The surface that the binder covers on bacterial small ribosomal subunit protein uS9 is built mostly from helices and nearby loops, with hydrophobic side chains lying among acidic and basic ones. The binder is a nanobody of 121 residues.

Target sequence: MAGLIEYYGTGRRKSSVARVRLRPGNGKFRINGKEYNDLKSYLHNDAWVRHALRPLILTETLGKFDIVMRVSGGGLSGQAGAIRLGISRALVEFNTDLKPLLKKEGLLTSDSRVVERKKYGLKKARRAPQFSKR

Starting nanobody: QVQLVESGGALVQPGGSLRLSCAASGFTVFSSIMRWYRQAPGKEREWVAMIIAQVYMTKYEDSVKGRFTISRDDARNTVYLQMNSLKPEDTAVYYCAKRNEKYDTGLKTYWGQGTQVTVSS

Predicted starting complex, target first:
């Protein structure tokens, strides 16, 4: 059997982690082993759903993939952020031409900011960092 | 195979109303970003309205805001454009559209064949 085509990304937000896999499909979700047709059935909040799916909306890839993910830790708001970053990273693996747009909109940087802060002690972190790499 | 079929265009008087339909097949409207565009004779095709069903969001071009309403029926896999208070300036061929990022070729837009709306006395 031919190998499964999928694109992988891991996102982190506070104590939340999302391990995201994008597979060609029709916009269905499988989260922690359960099927969902609508991400709202997992997140229970329209704003968190919009937050999590923003990378797919921005890149015009909504509905192109089924999304299989393992999500853990934190509350659902943090998980929505982790999912967003995981999706963004998986989209870059799908098509590297999407990276400039995702980076411009700040959709690729959350986890490195947290790690960078611990590594260098407290910088006065802003939500809109001026650097792409640290 | 992605297909989009518009219907419901007609000749109406100013101030009248019409409801356009866009029957979709080959994909699910709920899981997609769906858009209406229009093209008047001699003009460029312009965006009119957008619905992103999964995030419960609609947006409208300024000149139609408050007069037009985009909606969907997931059971019929159909998008609608309710057009009220029609003006002669709304005369155009109306198209529904689906856009999709394609690996190696960039952004692709799938169009229907369009439906003619004419607003005149």
């Amino acid at each position: 059997m031919a190998g499964l085509i999928e694109y992988y990304g891991t996102g982190r937000r506070k104590s939340s982690v999302a391990r995201v896999r994008l597979r060609p499909g029709n916009g269905k979700f499988r989260i922690n082993g359960k099927e969902y047709n609508d991400l709202k059935s997992y997140l229970h909040n329209d704003a968190w759903v919009r937050h999590a799916l923003r990378p797919l909306i921005l890149t015009e890839t909504l509905g192109k993939f089924d999304i299989v993910m393992r999500v853990s830790g934190g509350g659902l708001s943090g998980q929505a952020g982790a999912i967003r970053l995981g999706i963004s990273r998986a989209l870059v693996e799908f098509n590297t031409d999407l990276k400039p747009l995702l980076k411009k909109e700040g959709l690729l940087t959350s986890d490195s900011r947290v790690v960078e802060r611990k590594k260098y002690g407290l910088k006065k972190a802003r939500r809109a960092p001026q650097f792409s790499k640290r | 195979q992605v297909q989009l079929v518009e219907s419901g265009g007609a000749l109406v008087q100013p101030g009248g109303s019409l409801r356009l339909s866009c029957a979709a097949s080959g994909f699910t409207v709920f899981s997609s970003i769906m858009r209406w565009y229009r093209q008047a004779p001699g003009k460029e095709r312009e965006w009119v309205a957008m619905i992103i069903a999964q995030v419960y969001m609609t947006k409208y071009e300024d000149s139609v805001k408050g007069r037009f309403t985009i909606s969907r029926d997931d059971a019929r896999n159909t998008v609608y454009l309710q057009m009220n208070s029609l003006k002669p300036e709304d005369t155009a061929v109306y198209y529904c559209a689906k856009r999709n990022e394609k690996y190696d070729t960039g952004l692709k837009t799938y169009w229907g064949q369009g439906t003619q709306v004419t607003v005149s006395s």

Numbering runs sequentially along each chain and follows no antibody convention. At the outset, the binder's CDR1 loop sets F30 against target D38 and pairs R35 with target E60. CDR2 lies over target V49, R50, L53 and I57, while CDR3 reaches from target E60 to F94.

Each step mutates the template, meaning the best binder so far, and is judged against it. All structures and changes in binding are computed, and none has been measured.

The binder bearing Y to R at position 103 is predicted to fall far short of the template. In the starting design, this CDR3 tyrosine rests against target F94. The arginine variant has no reliable modelled placement, so loss of the aromatic contact is only a possible cause, and one that may depend on the surrounding sequence.

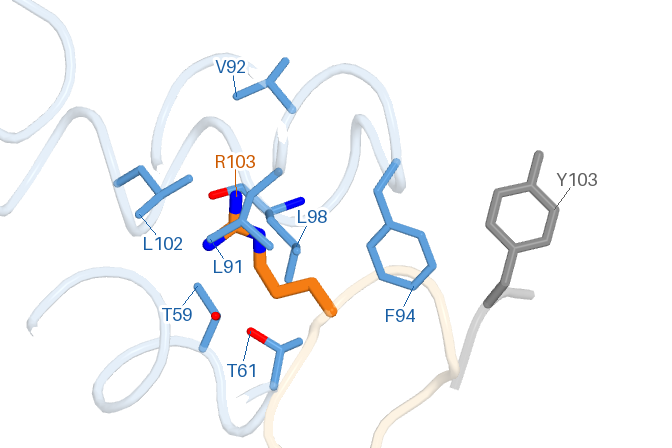
Y to R at position 103 is overlaid on the template pose near target T61, F94 and L98, with the old side chain gray, the new one orange and target residues blue. The close-ups each come from a single predicted structure, whose polar contacts are dashed; only those that persist from model to model count as bonds in the text.

For F to M at position 30 with S to R at position 32, the prediction is a large setback. In CDR1, F30 lies against target D38 and S32 grazes target L62. The variant cannot be positioned with confidence. Losing the ring or crowding in a long arginine could be responsible, and the step does not separate them.

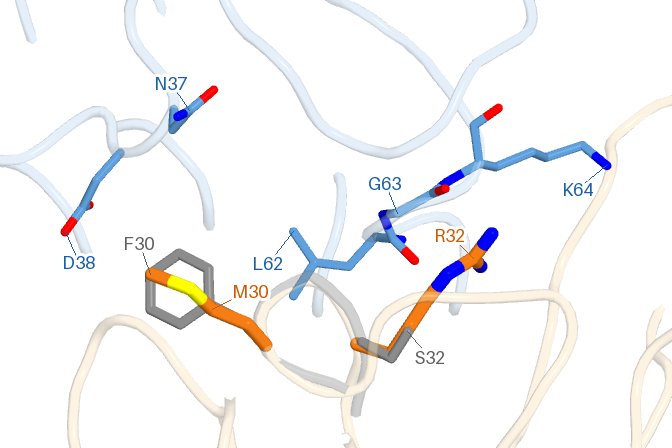
F to M at position 30 and S to R at position 32 are overlaid near target D38, L62 and G63.

With K to S at position 102, the modelled complex is likely tighter than with the template. The CDR3 lysine only brushes target N95, and serine makes similarly light contact with target K64 and N95. Elsewhere, binder R99 and E101 gain packing against target E60, so a small, uncharged residue may help the loop settle. This variant becomes the template.

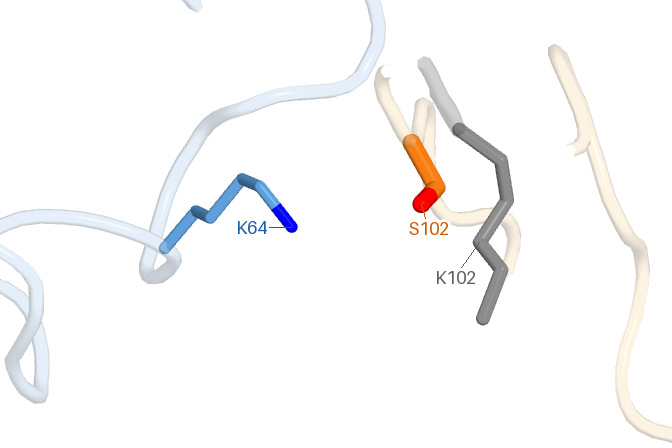
K to S at position 102 appears beside target K64, with the old binder laid onto the new pose.

The model suggests that E to D at position 101 leaves affinity far lower than before. The CDR3 glutamate lies against target E60, T61 and L98, hydrogen-bonds to N95, and joins its backbone to that of E60 by another hydrogen bond. Aspartate yields no dependable pose. It keeps the charge but is one methylene shorter, which suggests that reach matters here.

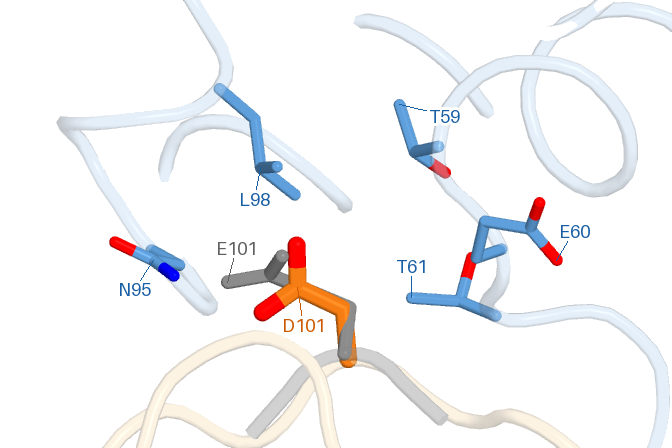
E to D at position 101 is shown among target E60, T61, N95 and L98.

The variant with K to Y at position 59 loses much of its predicted affinity. This CDR2 lysine has no persistent partner on the target, yet with tyrosine the arrangement of the complex becomes uncertain. The contacts do not explain the result.

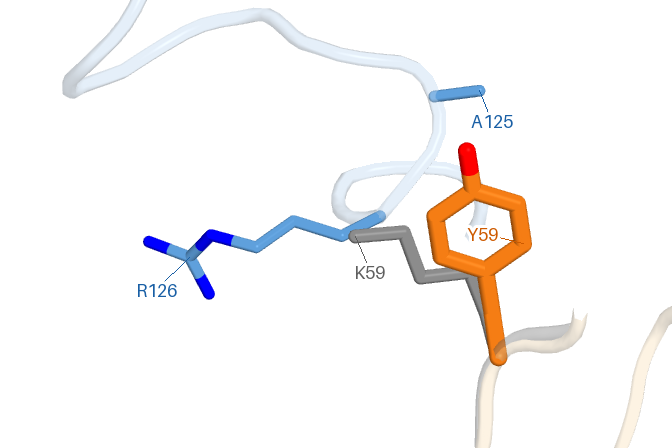
K to Y at position 59 is overlaid near target A125 and R126.

A binder carrying F to S at position 30 and M to F at position 50 greatly underperforms the template in the prediction. Serine removes the ring that meets target D38, while phenylalanine adds bulk at a CDR2 position with no lasting target contact. No convincing complex emerges, and this step alone cannot apportion the loss.

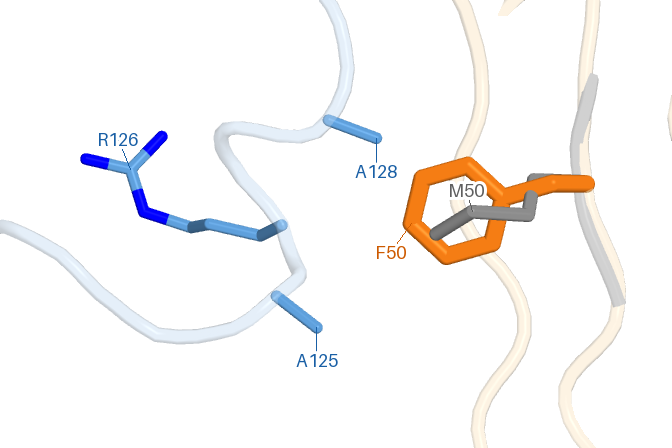
M to F at position 50 is overlaid near target A125, R126 and A128.

R to K at position 35 with V to T at position 55 amounts to a severe computed setback. Binder R35 forms a salt bridge with target E60, and V55 nestles among target V49, R50, L53 and I57. The variant's placement is unresolved. Lysine may bridge less well than arginine, or threonine's hydroxyl may suit the largely nonpolar helical patch poorly.

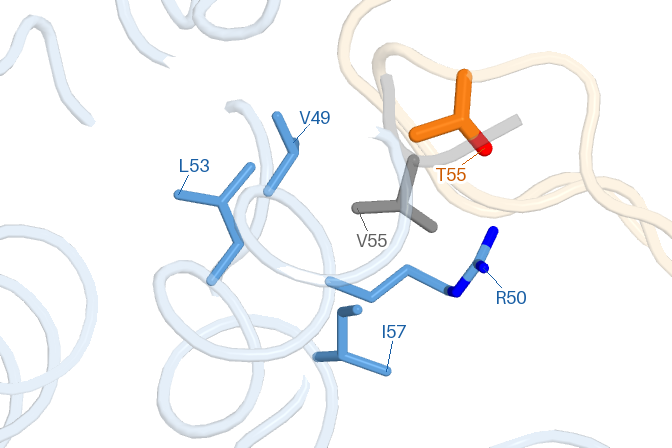
V to T at position 55 is overlaid among target V49, R50, L53 and I57.

The complex with R to K at position 99 and L to Q at position 107 is expected to be much looser than the template's. Both original CDR3 residues press against target E60. R99 also forms a salt bridge with it and hydrogen-bonds to the target backbone at F131 and K133. With no trustworthy pose for the variant, lysine's more limited hydrogen bonding and glutamine's polarity both remain plausible causes.

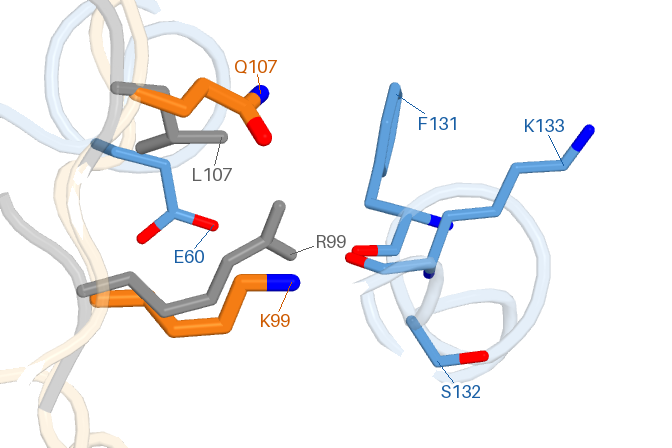
R to K at position 99 and L to Q at position 107 are overlaid near target E60, F131 and K133.

By the model's estimate, F to S at position 30 alone leaves affinity far below the template's. Serine is probably too small to replace the broad face that phenylalanine offers target D38, and the binder finds no clear orientation. This mutation is thus enough for a large loss without any change at position 50.

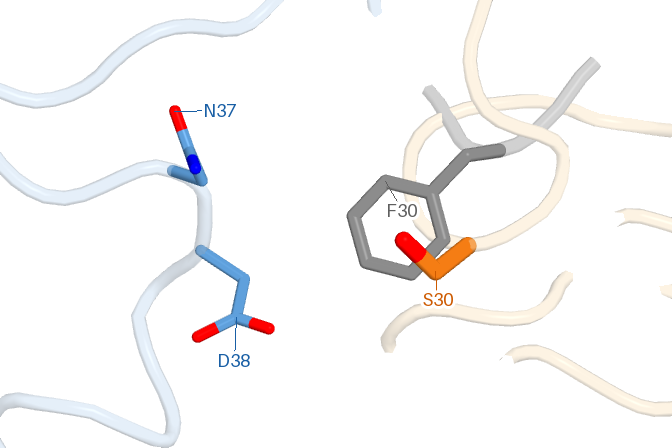
F to S at position 30 is shown beside target N37 and D38.

The variant with R to L at position 99 suffers a steep drop in predicted affinity. Leucine can supply neither the salt bridge to target E60 nor side-chain hydrogen bonds to the target backbone, and its complex is poorly defined. Arginine's charged, hydrogen-bonding tip appears to matter here.

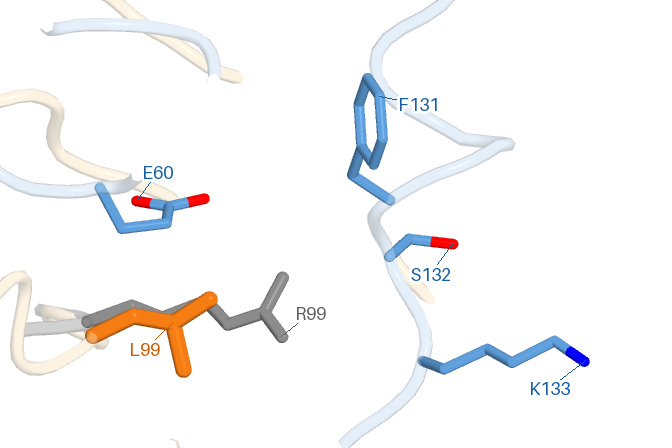
R to L at position 99 is overlaid near target E60, F131 and K133.

With R to K at position 35 and Y to W at position 103, the binder is computed to perform far worse than the template. R35 pairs with target E60, and Y103 now lies against target F94 and N95. The variant gives no credible geometry to inspect. A weakened salt bridge or an oversized ring could each account for the result.

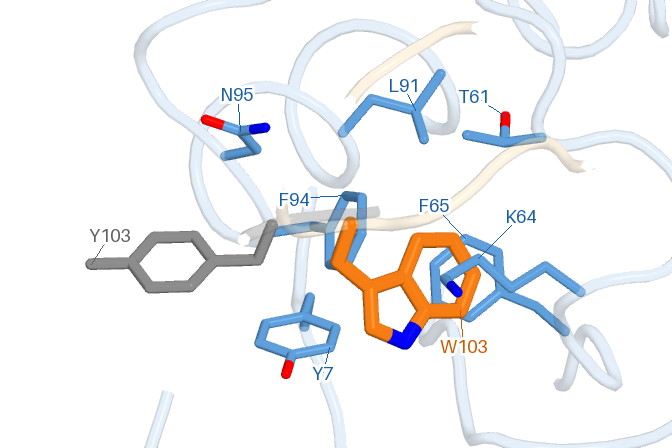
Y to W at position 103 is overlaid near target Y7, F94 and N95.

For K to T at position 59, the forecast is a major setback. The lysine makes no stable contact with the target, and threonine, like tyrosine, leaves the binding mode undetermined. Two dissimilar uncharged replacements hint at a role for the charge, but the contacts offer no explanation.

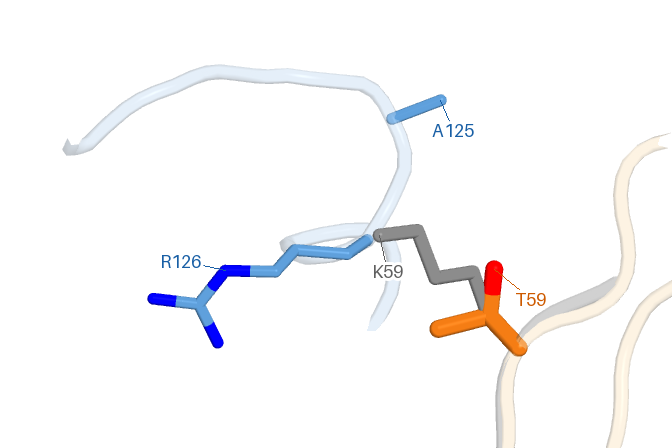
K to T at position 59 is overlaid near target A125 and R126.

After M to L at position 57 and E to D at position 101, the modelled complex is likely much looser than with the template. Either residue at CDR2 position 57 only skims target R50. D101 keeps the backbone hydrogen bond and packing with target E60 but loses target T61, L98 and N95. Binder R99 also loses its packing against E60, although Y56 gains a backbone hydrogen bond to target R50. Since aspartate alone is already costly, its shorter reach is the likelier cause.

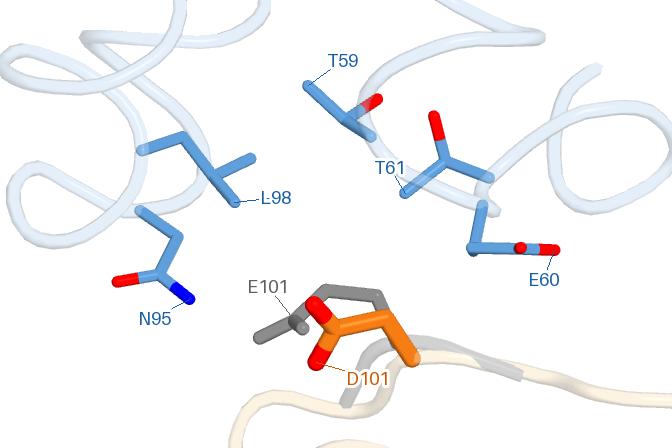
E to D at position 101 is shown with target E60, T61, N95 and L98.

The model suggests that Y to F at position 56 with Y to R at position 103 leaves affinity higher than before. In CDR2, F56 gives up the tyrosine's hydrogen bond to target D38 but stays against target K40 and D46. R103 no longer packs against target N95, yet it keeps contact with F94 and adds hydrogen bonds to target Y7 and the F94 backbone.

Those bonds may contribute, but neither mutation can take sole credit. The same arginine fares very poorly in the starting design, so its effect seems to depend on S102, F56 or both. The template takes on both mutations.

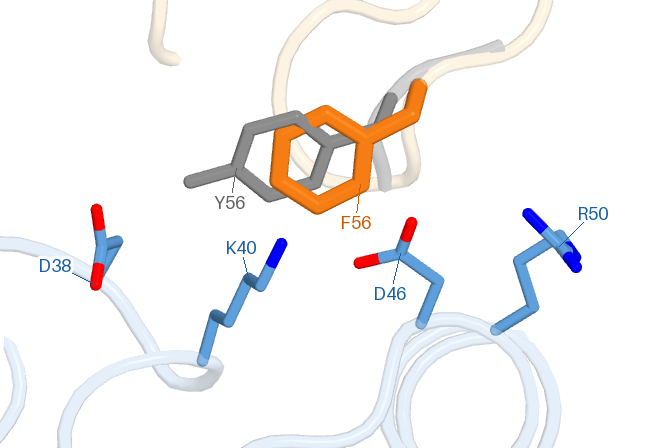
Y to F at position 56 is shown among target D38, K40, D46 and R50.

The variant with R to W at position 103 is predicted to lose affinity heavily. Arginine hydrogen-bonds to target Y7 and the backbone of F94, whereas tryptophan produces no settled pose. Its rigid, bulky ring probably cannot reproduce that arrangement, in keeping with the earlier double mutant containing W103.

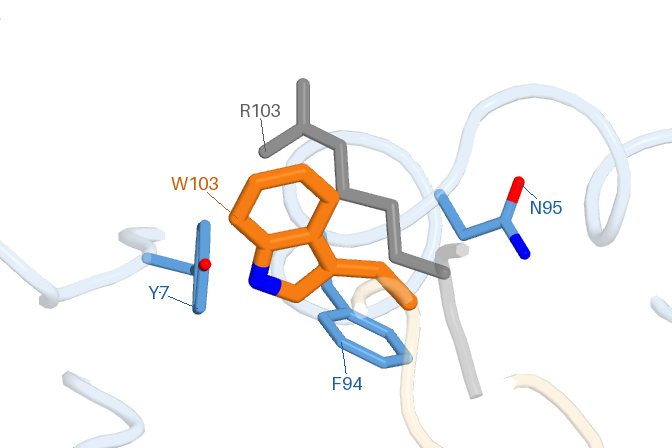
R to W at position 103 is shown beside target Y7, F94 and N95.

The binder bearing F to N at position 56 trails the template by a wide margin in predicted binding. Phenylalanine lies against target K40 and D46, as tyrosine does, while the asparagine variant cannot be placed reliably. Although these neighbors are charged, they seem better served by a broad ring than by a small polar amide.

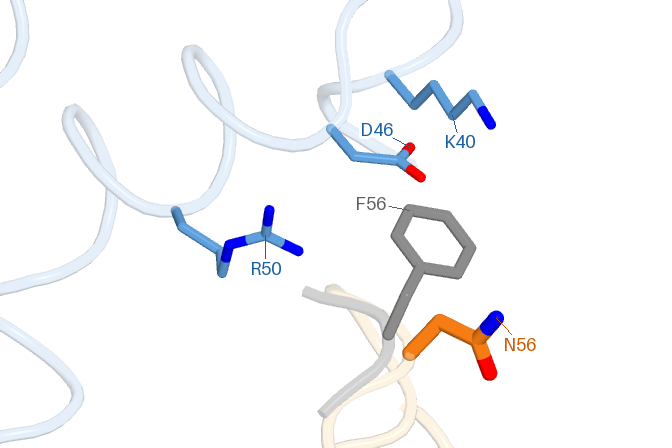
F to N at position 56 is overlaid near target K40, D46 and R50.

The best design overall carries Y to F at position 56, K to S at position 102 and Y to R at position 103. It is predicted to bind far better than the starting nanobody, with moderate confidence in the modelled interface.

Final nanobody: QVQLVESGGALVQPGGSLRLSCAASGFTVFSSIMRWYRQAPGKEREWVAMIIAQVFMTKYEDSVKGRFTISRDDARNTVYLQMNSLKPEDTAVYYCAKRNESRDTGLKTYWGQGTQVTVSS

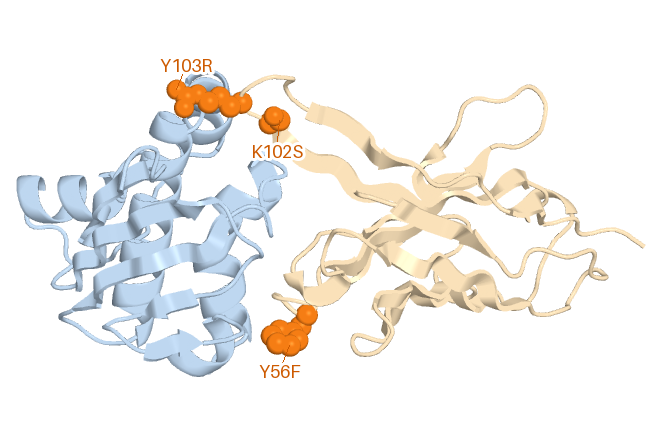
The whole final complex shows the target in pale blue and the binder in pale orange, with side chains that differ from the start as orange spheres.

The predictions favor a binder that surrounds target E60, with salt bridges from R35 and R99, packing from L107 and a backbone hydrogen bond from E101. Position 101 needs glutamate's length, apparently to reach target T61, N95 and L98. Nonpolar I33, I52 and V55 on the binder cover the patch around target I57, and S31 hydrogen-bonds to the target backbone at N26 and G63, though none of these four is tested alone, nor are R35 and L107. Aromatic rings are preferred at binder positions 30 and 56. Serine is favored over lysine at 102, and arginine suits 103 in the company of S102 and F56.

The same predictions argue against small polar replacements for those rings, aspartate at 101, leucine at 99 and tryptophan at 103. They also favor keeping binder K59, even though no steady contact accounts for its value.